The target is proteasome subunit beta from Arthropoda.

Target sequence: MLCSRAPITTGTSVLGIKFNGGVVIAADILGSYGSLARFRDCPRVMKVNDNIILGAGGDYADFQYLKDIIEQKIIDEECLDDGFPLKPKSLHCWLTRVLYNRRSKLDPFWNNFIVGGIQDGETFLGTVDKLGTAFLDDHIATGYGAYIALPLMRDALEKTPDMSMREAQGLLVKCLTVLFYRDARSFPKVNLLSLF

Starting nanobody, numbered sequentially like the target: QVQLVESGGGLVQAGGSLRLSCGASGTLSDLNIVGWYRQASGKQRELVASILLLGDTFYADSVKGRFTISRDNAKNTVYLQMNSLKPEDTAVYYCKALRVLDGGDYEYWGQGTQVTVSS

Computed backbone of the complex, before any changes:
Amino acid sequence: MLCSRAPITTGTSVLGIKFNGGVVIAADILGSYGSLARFRDCPRVMKVNDNIILGAGGDYADFQYLKDIIEQKIIDEECLDDGFPLKPKSLHCWLTRVLYNRRSKLDPFWNNFIVGGIQDGETFLGTVDKLGTAFLDDHIATGYGAYIALPLMRDALEKTPDMSMREAQGLLVKCLTVLFYRDARSFPKVNLLSLF
Amino acid sequence: QVQLVESGGGLVQAGGSLRLSCGASGTLSDLNIVGWYRQASGKQRELVASILLLGDTFYADSVKGRFTISRDNAKNTVYLQMNSLKPEDTAVYYCKALRVLDGGDYEYWGQGTQVTVSS
């Protein structure tokens, strides 16, 4: 067993934002919330390859299933070593098709994803929800956090168009702190990855 | 590793003031959140105030308007100015910090300092 399949709250937030030259994705880690012990670390942000990071909200078991498939794609890519590594747009498109296909069968994966990366020297940030609805943006928030985090991110981008990596990381930690303070009155548990 | 050392606690009469200090052994600018928790006898620890690396501050409702958190990067110290103290503010006050790195986060706790407010 890699990670325990724990009861999952619906309050998990995943945030992503572009900065000058890169992207950062952050999420809270529900496995450590409250006094309920979760002895396996259950991260929601992963490095897919040198050019792609991925964040997942929603059902952790559904994420684990898709994560295993994505990891197999990485292994298959390495074995081929044909000079065509998986690209952020390709992963985003694939996730869109997978989620749309399951929604079409009335058995959706219960996830929202944020795909971040660098493709052909340009930053990529996209989202796809459990219905297969997908879009690209310079700031994305999923779940409960969207109501509070999106205005904060929008305001920061307007005030600091050339946002640095350090500023973007700090902004996402701030957004998670605001959300956690209102609900749990505690420091957030943060899972964060950056690409540049 | 970062070590946090609190100071400035003591005995004070209601309506008085104290300033708590939390000194960090490492660079304060490496800590994304620094804050104060308190634990009254027989109760759970509760978050009192926190300050983010970028300067934002947060306060528990019970201390808003009376307590002010601030930081001095040159001294690697975070302060909690506590004014208009009440007997219910009596507790052990703990400094806590969070450092967020790619792939994980790290929590640090101080040893605590006693604050006693007499009526």

Every structure and every effect on binding described here is a computed prediction, with nothing measured.

The first step builds the p.Asn32Arg, p.Ile33Met and p.Leu54Ser variant from the starting nanobody. It is predicted to be a far weaker binder, so the start remains the parent sequence, the best design so far. In the parent, CDR1 residue Ile33 nestles against target Val173, Phe187 and Pro188, Asn32 grazes target Arg166 and Val173, and CDR2 residue Leu54 rests on target Gly170. The variant cannot be placed reliably. Disturbed packing or repulsion between arginines could be responsible.

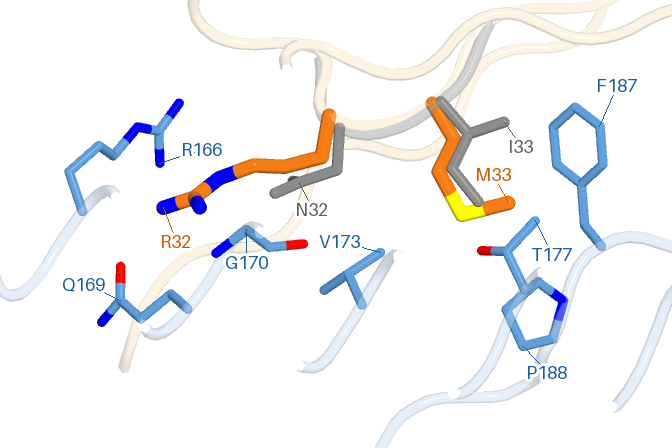
The p.Ile33Met and p.Asn32Arg replacements laid onto the parent's pose, with old side chains gray, new ones orange and target residues, including Arg166, Val173 and Phe187, blue. Dashes in these pictures mark polar contacts in a single prediction; the description keeps to bonds found in a majority of the models.

With p.Asp102Thr, the nanobody is expected to associate far less readily than the parent sequence. Asp102, in CDR3, lies against target Leu193 and hydrogen bonds to the backbone and side chain of target Ser194. Threonine yields no dependable pose, which suggests that a branched, neutral side chain is a poor substitute for the carboxylate beside this strand.

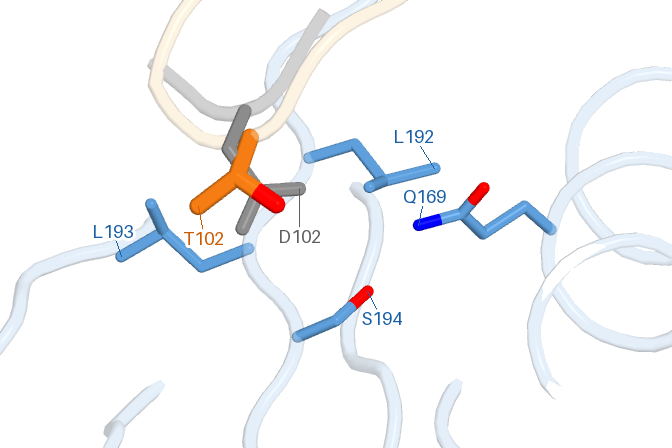
The p.Asp102Thr replacement beside target Leu192, Leu193 and Ser194.

The p.Gly35Phe, p.Phe58Tyr and p.Asp102Trp variant is one to drop, with far worse predicted binding. Gly35 in CDR1 sits just within reach of target Phe187, while Phe58 in CDR2 covers target Thr177, Val178 and Tyr181. Every replacement adds bulk, and tryptophan also removes the carboxylate facing target Ser194. Crowding is plausible, but the variant's placement is too uncertain to tell.

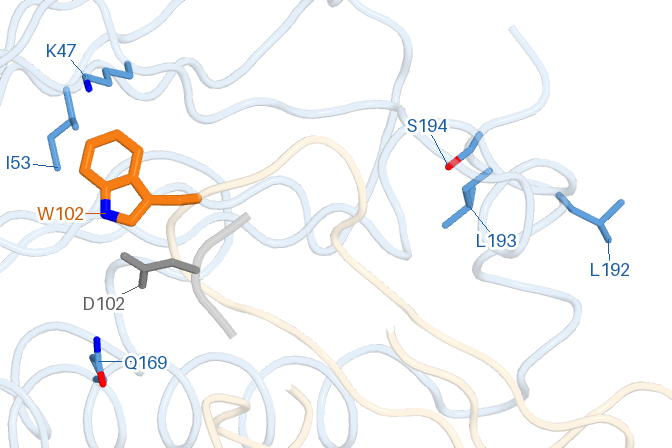
The p.Asp102Trp replacement with target Gln169, Leu193 and Ser194.

Next, p.Arg99Gln, p.Val100Ile and p.Asp105Asn are built into CDR3. This variant is the stronger predicted binder and becomes the parent sequence. Neither residue at position 99 holds a steady contact. Ile100 meets target Val173, Val190 and Leu192 as valine did, and Asn105 keeps the hydrogen bond to the backbone of target Val190, though binder Gly103 loses its backbone bond to target Leu192. Isoleucine may fill the hydrophobic patch better, but this step cannot apportion the credit.

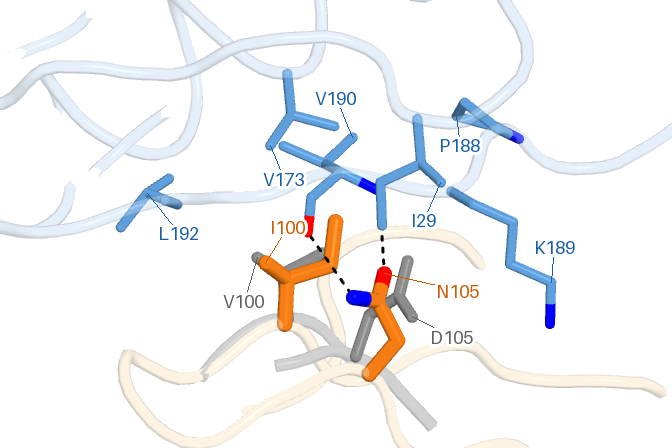
The p.Val100Ile and p.Asp105Asn replacements near target Val173, Lys189, Val190 and Leu192.

Carrying p.Tyr59Phe, p.Ala97Glu and p.Asn105Ile, the nanobody is modelled as associating far less readily, with no clear bound arrangement. In the parent, Tyr59 in CDR2 skims target Asp183 and Ala184, and Ala97 in CDR3 skims target Phe187. Glutamate may put a charge awkwardly near that ring, and an isoleucine side chain cannot supply Asn105's hydrogen bond to target Val190.

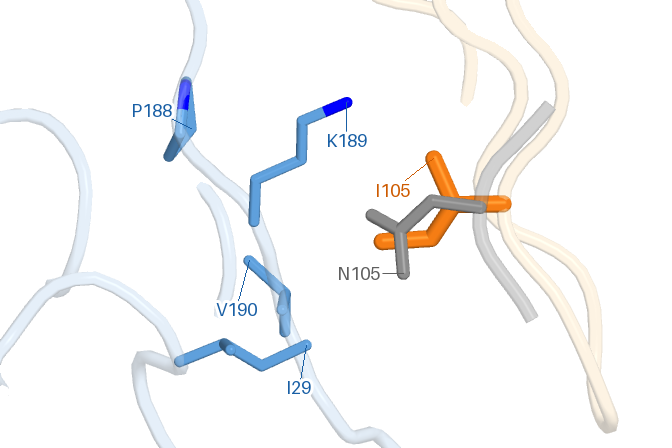
The p.Asn105Ile replacement laid onto the parent's pose, near target Pro188, Lys189 and Val190.

The p.Asp30Leu, p.Asp102Arg and p.Asn105Gln variant is discarded, as its computed binding is far worse. The parent's Asp30, in CDR1, uses its backbone to bond to target Arg166, while Asp102 and Asn105 bond to the target backbone at Ser194 and Val190. No trustworthy pose emerges. Reversing the charge at 102 or lengthening the amide at 105 could upset those closely fitted polar contacts.

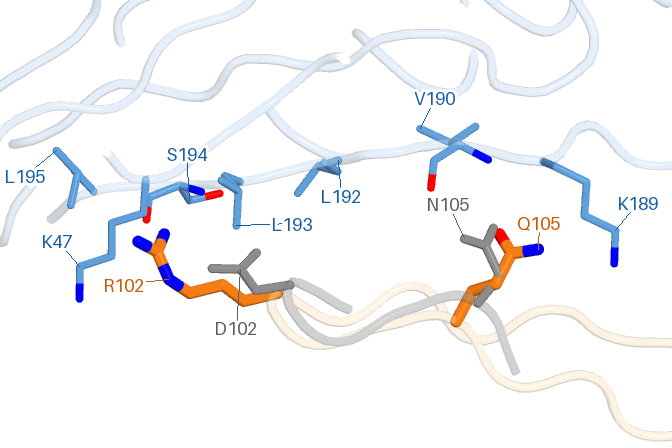
The p.Asn105Gln and p.Asp102Arg replacements laid onto the parent's pose, along target Val190, Leu192 and Ser194.

Building p.Asp56Gln, p.Phe58Thr and p.Leu98Trp into the parent sequence gives a far weaker predicted binder. In CDR2, Asp56 forms a salt bridge with target Lys174 and Phe58 lies over target Thr177 and Val178. In CDR3, Leu98 leans on target Phe187. The new contacts are unresolved, but the variant gives up a charge pair, shrinks one hydrophobic side chain and enlarges another, any of which could hurt.

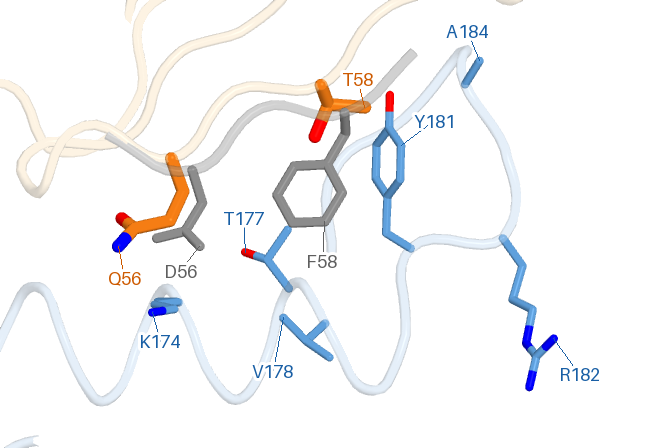
The p.Phe58Thr and p.Asp56Gln replacements facing target Lys174, Thr177 and Val178.

With p.Leu31His, the nanobody is expected to associate about as readily as the parent sequence, which stays in place. Leucine and histidine both merely brush target Arg166 from CDR1, so there appears to be little direct interaction to gain or lose in this swap.

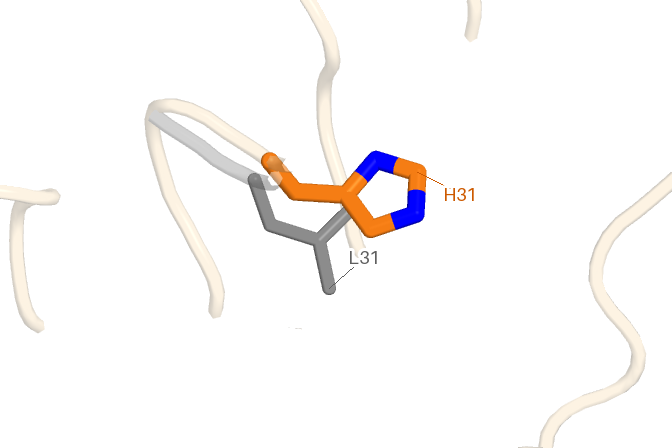
The p.Leu31His replacement, with no target residue close enough to draw.

The p.Asn32Asp, p.Phe58Ile and p.Ile100Val variant is a keeper: it is predicted to bind better and becomes the parent sequence. Where asparagine made only glancing contact, Asp32 forms a salt bridge with target Arg166 and presses on target Val173. Position 58 shifts from target Thr177 and Val178 to Ala184, Val100 lets go of target Val173, and binder Leu98 picks up target Pro188. The new charge pair is an appealing explanation, although it is not tested alone.

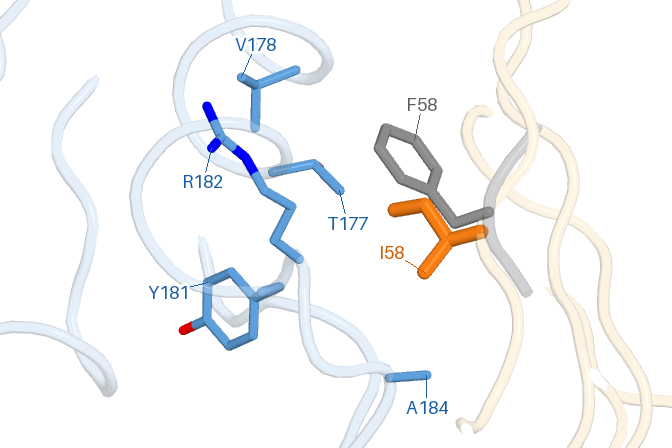
The p.Phe58Ile replacement among target Thr177, Tyr181 and Ala184.

The p.Gly35Ser variant, built from this new parent, is the weaker binder in the prediction. Serine, like glycine, hardly reaches target Phe187, but its neighbours rearrange. Binder Ile33, Tyr37 and Leu47 lose their hold on target Pro188, Phe187 and Ala184, respectively. Binder Leu47 and Ile58 gain target Tyr181, and Ser50 gains target Phe187. Having no side chain at 35 may let the surrounding residues settle more favorably.

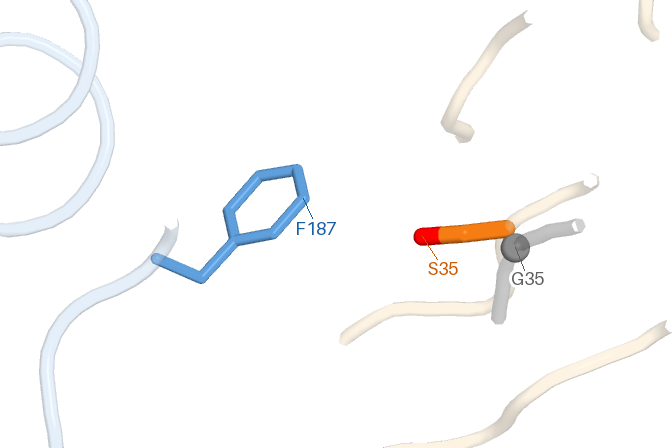
The p.Gly35Ser replacement next to target Phe187.

With p.Ser50Leu, p.Ile58Pro and p.Tyr59Phe in CDR2, the nanobody is predicted to associate less readily. Leu50 engages target Tyr181 and Phe187, where serine only grazed the latter. Pro58 trades target Ala184 for Tyr181, and the backbones of binder Phe59 and Ala60 bond to that tyrosine too. Meanwhile, framework Leu47 loses target Arg185 and Ser186, and binder Leu98 loses target Pro188. The gains around Tyr181 apparently fail to repay the losses further along the target loop.

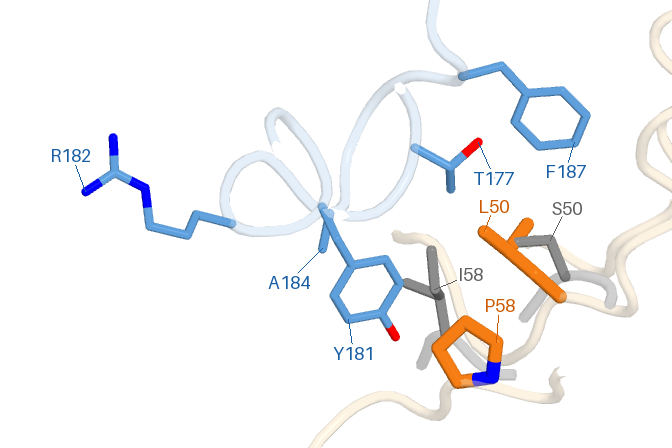
The p.Ile58Pro and p.Ser50Leu replacements with target Tyr181, Ala184 and Phe187.

The p.Asp102Ser variant is dropped, with far worse modelled binding. Aspartate's packing against target Leu193 and its bond to the backbone of target Ser194 disappear, leaving serine in faint contact with Leu192 and Leu193. Elsewhere, binder Leu47 and Ile58 gain target Tyr181, and Ile58 leaves target Ala184. Since threonine also fares badly, a hydroxyl seems to lack the reach or charge that this site favors.

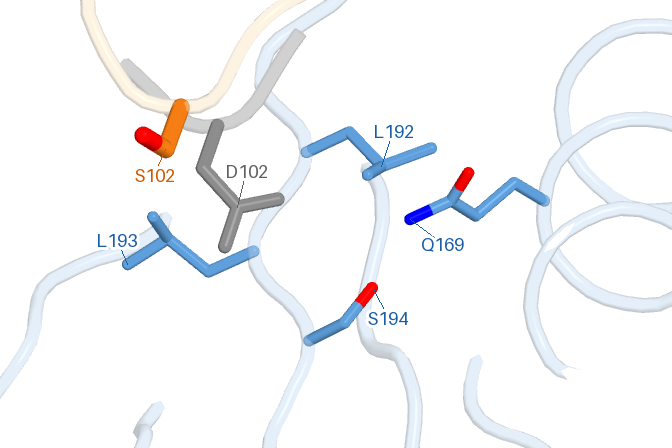
The p.Asp102Ser replacement alongside target Leu192, Leu193 and Ser194.

The next step builds p.Leu53Phe, p.Asp56Phe and p.Val100Pro into the parent sequence, giving a far weaker computed binder with no settled pose. In the parent, Leu53 in CDR2 rests on target Arg166, Asp56 pairs with target Lys174, and Val100 meets target Val190 and Leu192. Phenylalanine cannot form the salt bridge, and proline may distort CDR3, but their effects cannot be separated.

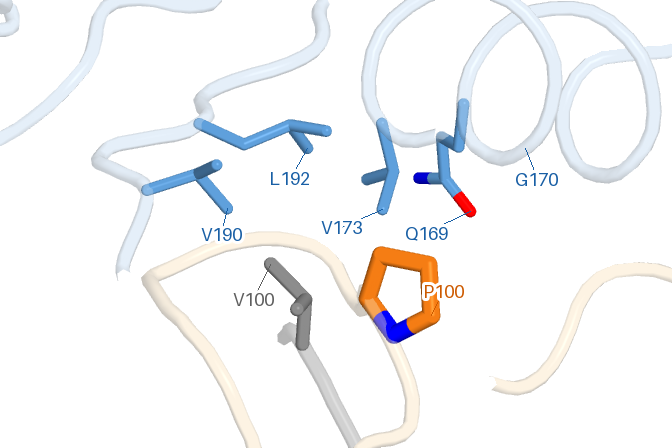
The p.Val100Pro replacement near target Val173, Val190 and Leu192.

With p.Val100Ile alone, the nanobody is expected to associate more readily, and this variant becomes the parent sequence. Isoleucine keeps valine's contacts with target Val190 and Leu192 and also reaches Val173. Binder Ile58 gains target Thr177, while Leu98 loses target Pro188. Here the replacement is isolated, and its extra carbon probably helps by filling the hydrophobic space between the target's helix and strand.

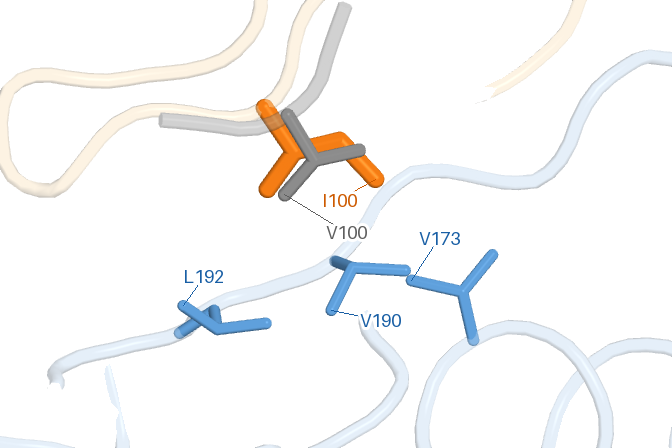
The p.Val100Ile replacement near target Val173, Val190 and Leu192.

The p.Leu52Ile variant is set aside because it is predicted to bind worse. Leu52 in CDR2 spans Lys174 and Thr177 on the target helix, whereas isoleucine retains only Lys174. Binder Leu54 gains target Lys174 and Ile58 gains target Arg182, without making up the difference. Leucine and isoleucine are the same size, so the position of the branch likely matters.

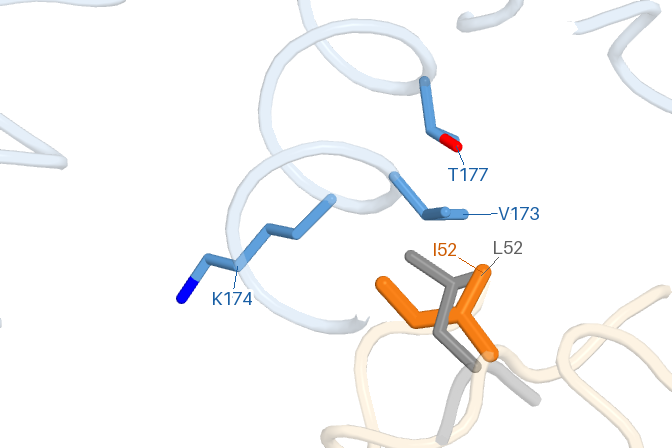
The p.Leu52Ile replacement facing target Val173, Lys174 and Thr177.

Built from the same parent, the p.Ser29His, p.Leu52Tyr and p.Tyr59Gln variant is the weaker predicted binder. His29 in CDR1 keeps serine's backbone bond to target Arg166 and adds packing there, while position 59 stays marginal at target Ala184. Tyr52 leaves target Lys174 for Val173 and adds a hydrogen bond to Thr177. Binder Ile33 and Ile58 lose target Val173 and Thr177, respectively, suggesting that the larger ring displaces its neighbours.

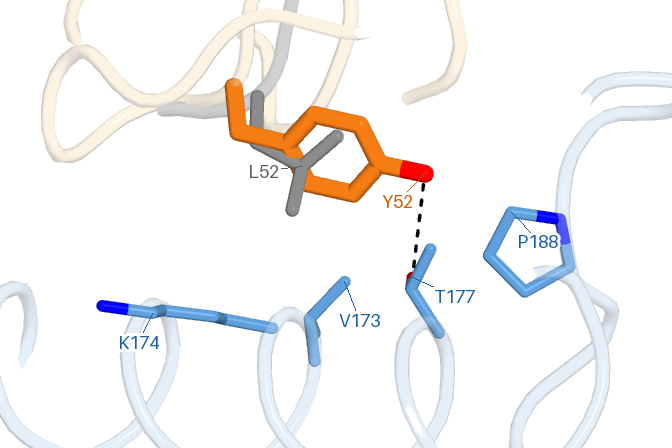
The p.Leu52Tyr replacement with target Val173, Lys174, Thr177 and Pro188.

Carrying p.Leu31Arg, p.Tyr59Pro and p.Ile100Ser, the nanobody is computed to associate far less readily, and its position on the target is uncertain. Serine removes the hydrophobic bulk that met target Val173, Val190 and Leu192, a likely cost. The other sites make only light contact, though arginine could repel target Arg166 and proline could strain the binder's backbone.

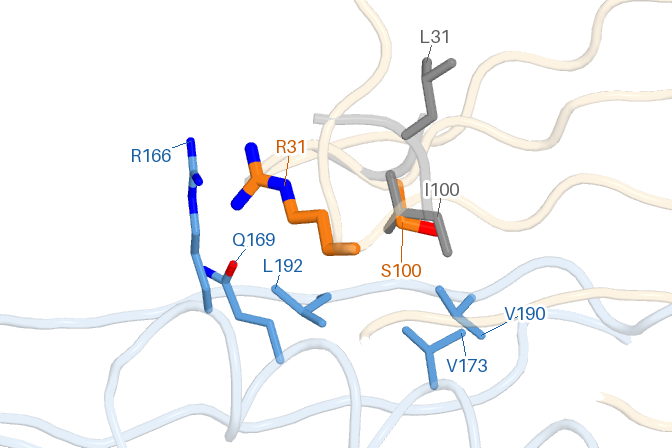
The p.Ile100Ser and p.Leu31Arg replacements with target Arg166, Val173, Val190 and Leu192.

The p.Leu31Asp variant is one to drop, with far worse predicted binding and no reliable pose. Leu31 only brushes target Arg166, and histidine is tolerated in its place, so the contacts do not explain the result. One possibility is that another negative charge between binder Asp30 and Asp32 changes the shape of CDR1.

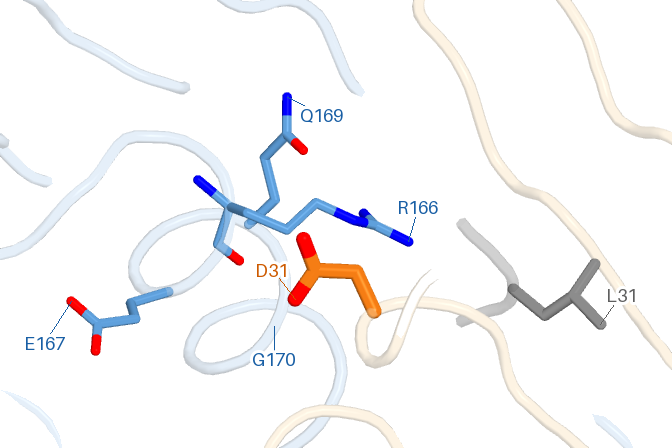
The p.Leu31Asp replacement laid onto the parent's pose, near target Arg166 and Glu167.

The best design overall carries p.Asn32Asp, p.Phe58Ile, p.Arg99Gln, p.Val100Ile and p.Asp105Asn. It is predicted to bind far better than the starting nanobody, with a confidently modelled interface.

Final sequence: QVQLVESGGGLVQAGGSLRLSCGASGTLSDLDIVGWYRQASGKQRELVASILLLGDTIYADSVKGRFTISRDNAKNTVYLQMNSLKPEDTAVYYCKALQILDGGNYEYWGQGTQVTVSS

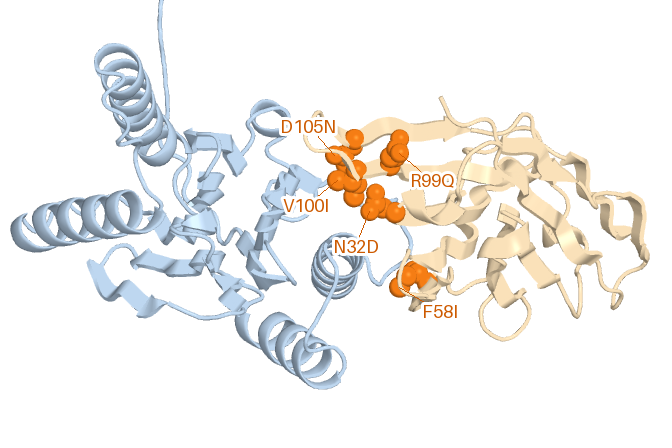
The whole final complex, with the target pale blue, the binder pale orange and the side chains that differ from the start as orange spheres.

Along the target's helix, the predictions favor hydrophobic packing flanked by complementary charges. Binder Asp32 and Asp56 pair with target Arg166 and Lys174, while Ile33, Leu52, Leu53, Leu54 and Ile58 supply aliphatic surface, with leucine preferred over isoleucine at 52. In the target's loop, Phe187 is surrounded by binder Ile33, Tyr37, Leu47, Ser50, Lys96 and Leu98, and glycine is favored at nearby position 35.

In CDR3, the predictions favor isoleucine at 100 to bridge target Val173, Val190 and Leu192, and a short polar side chain at 105 to bond with the target backbone. They strongly favor aspartate at 102, even though the final model shows it only resting against target Leu193. They argue against serine or threonine at 102, aspartate at 31, and combinations that add new contacts at the expense of the existing packing on the target's helix and loop.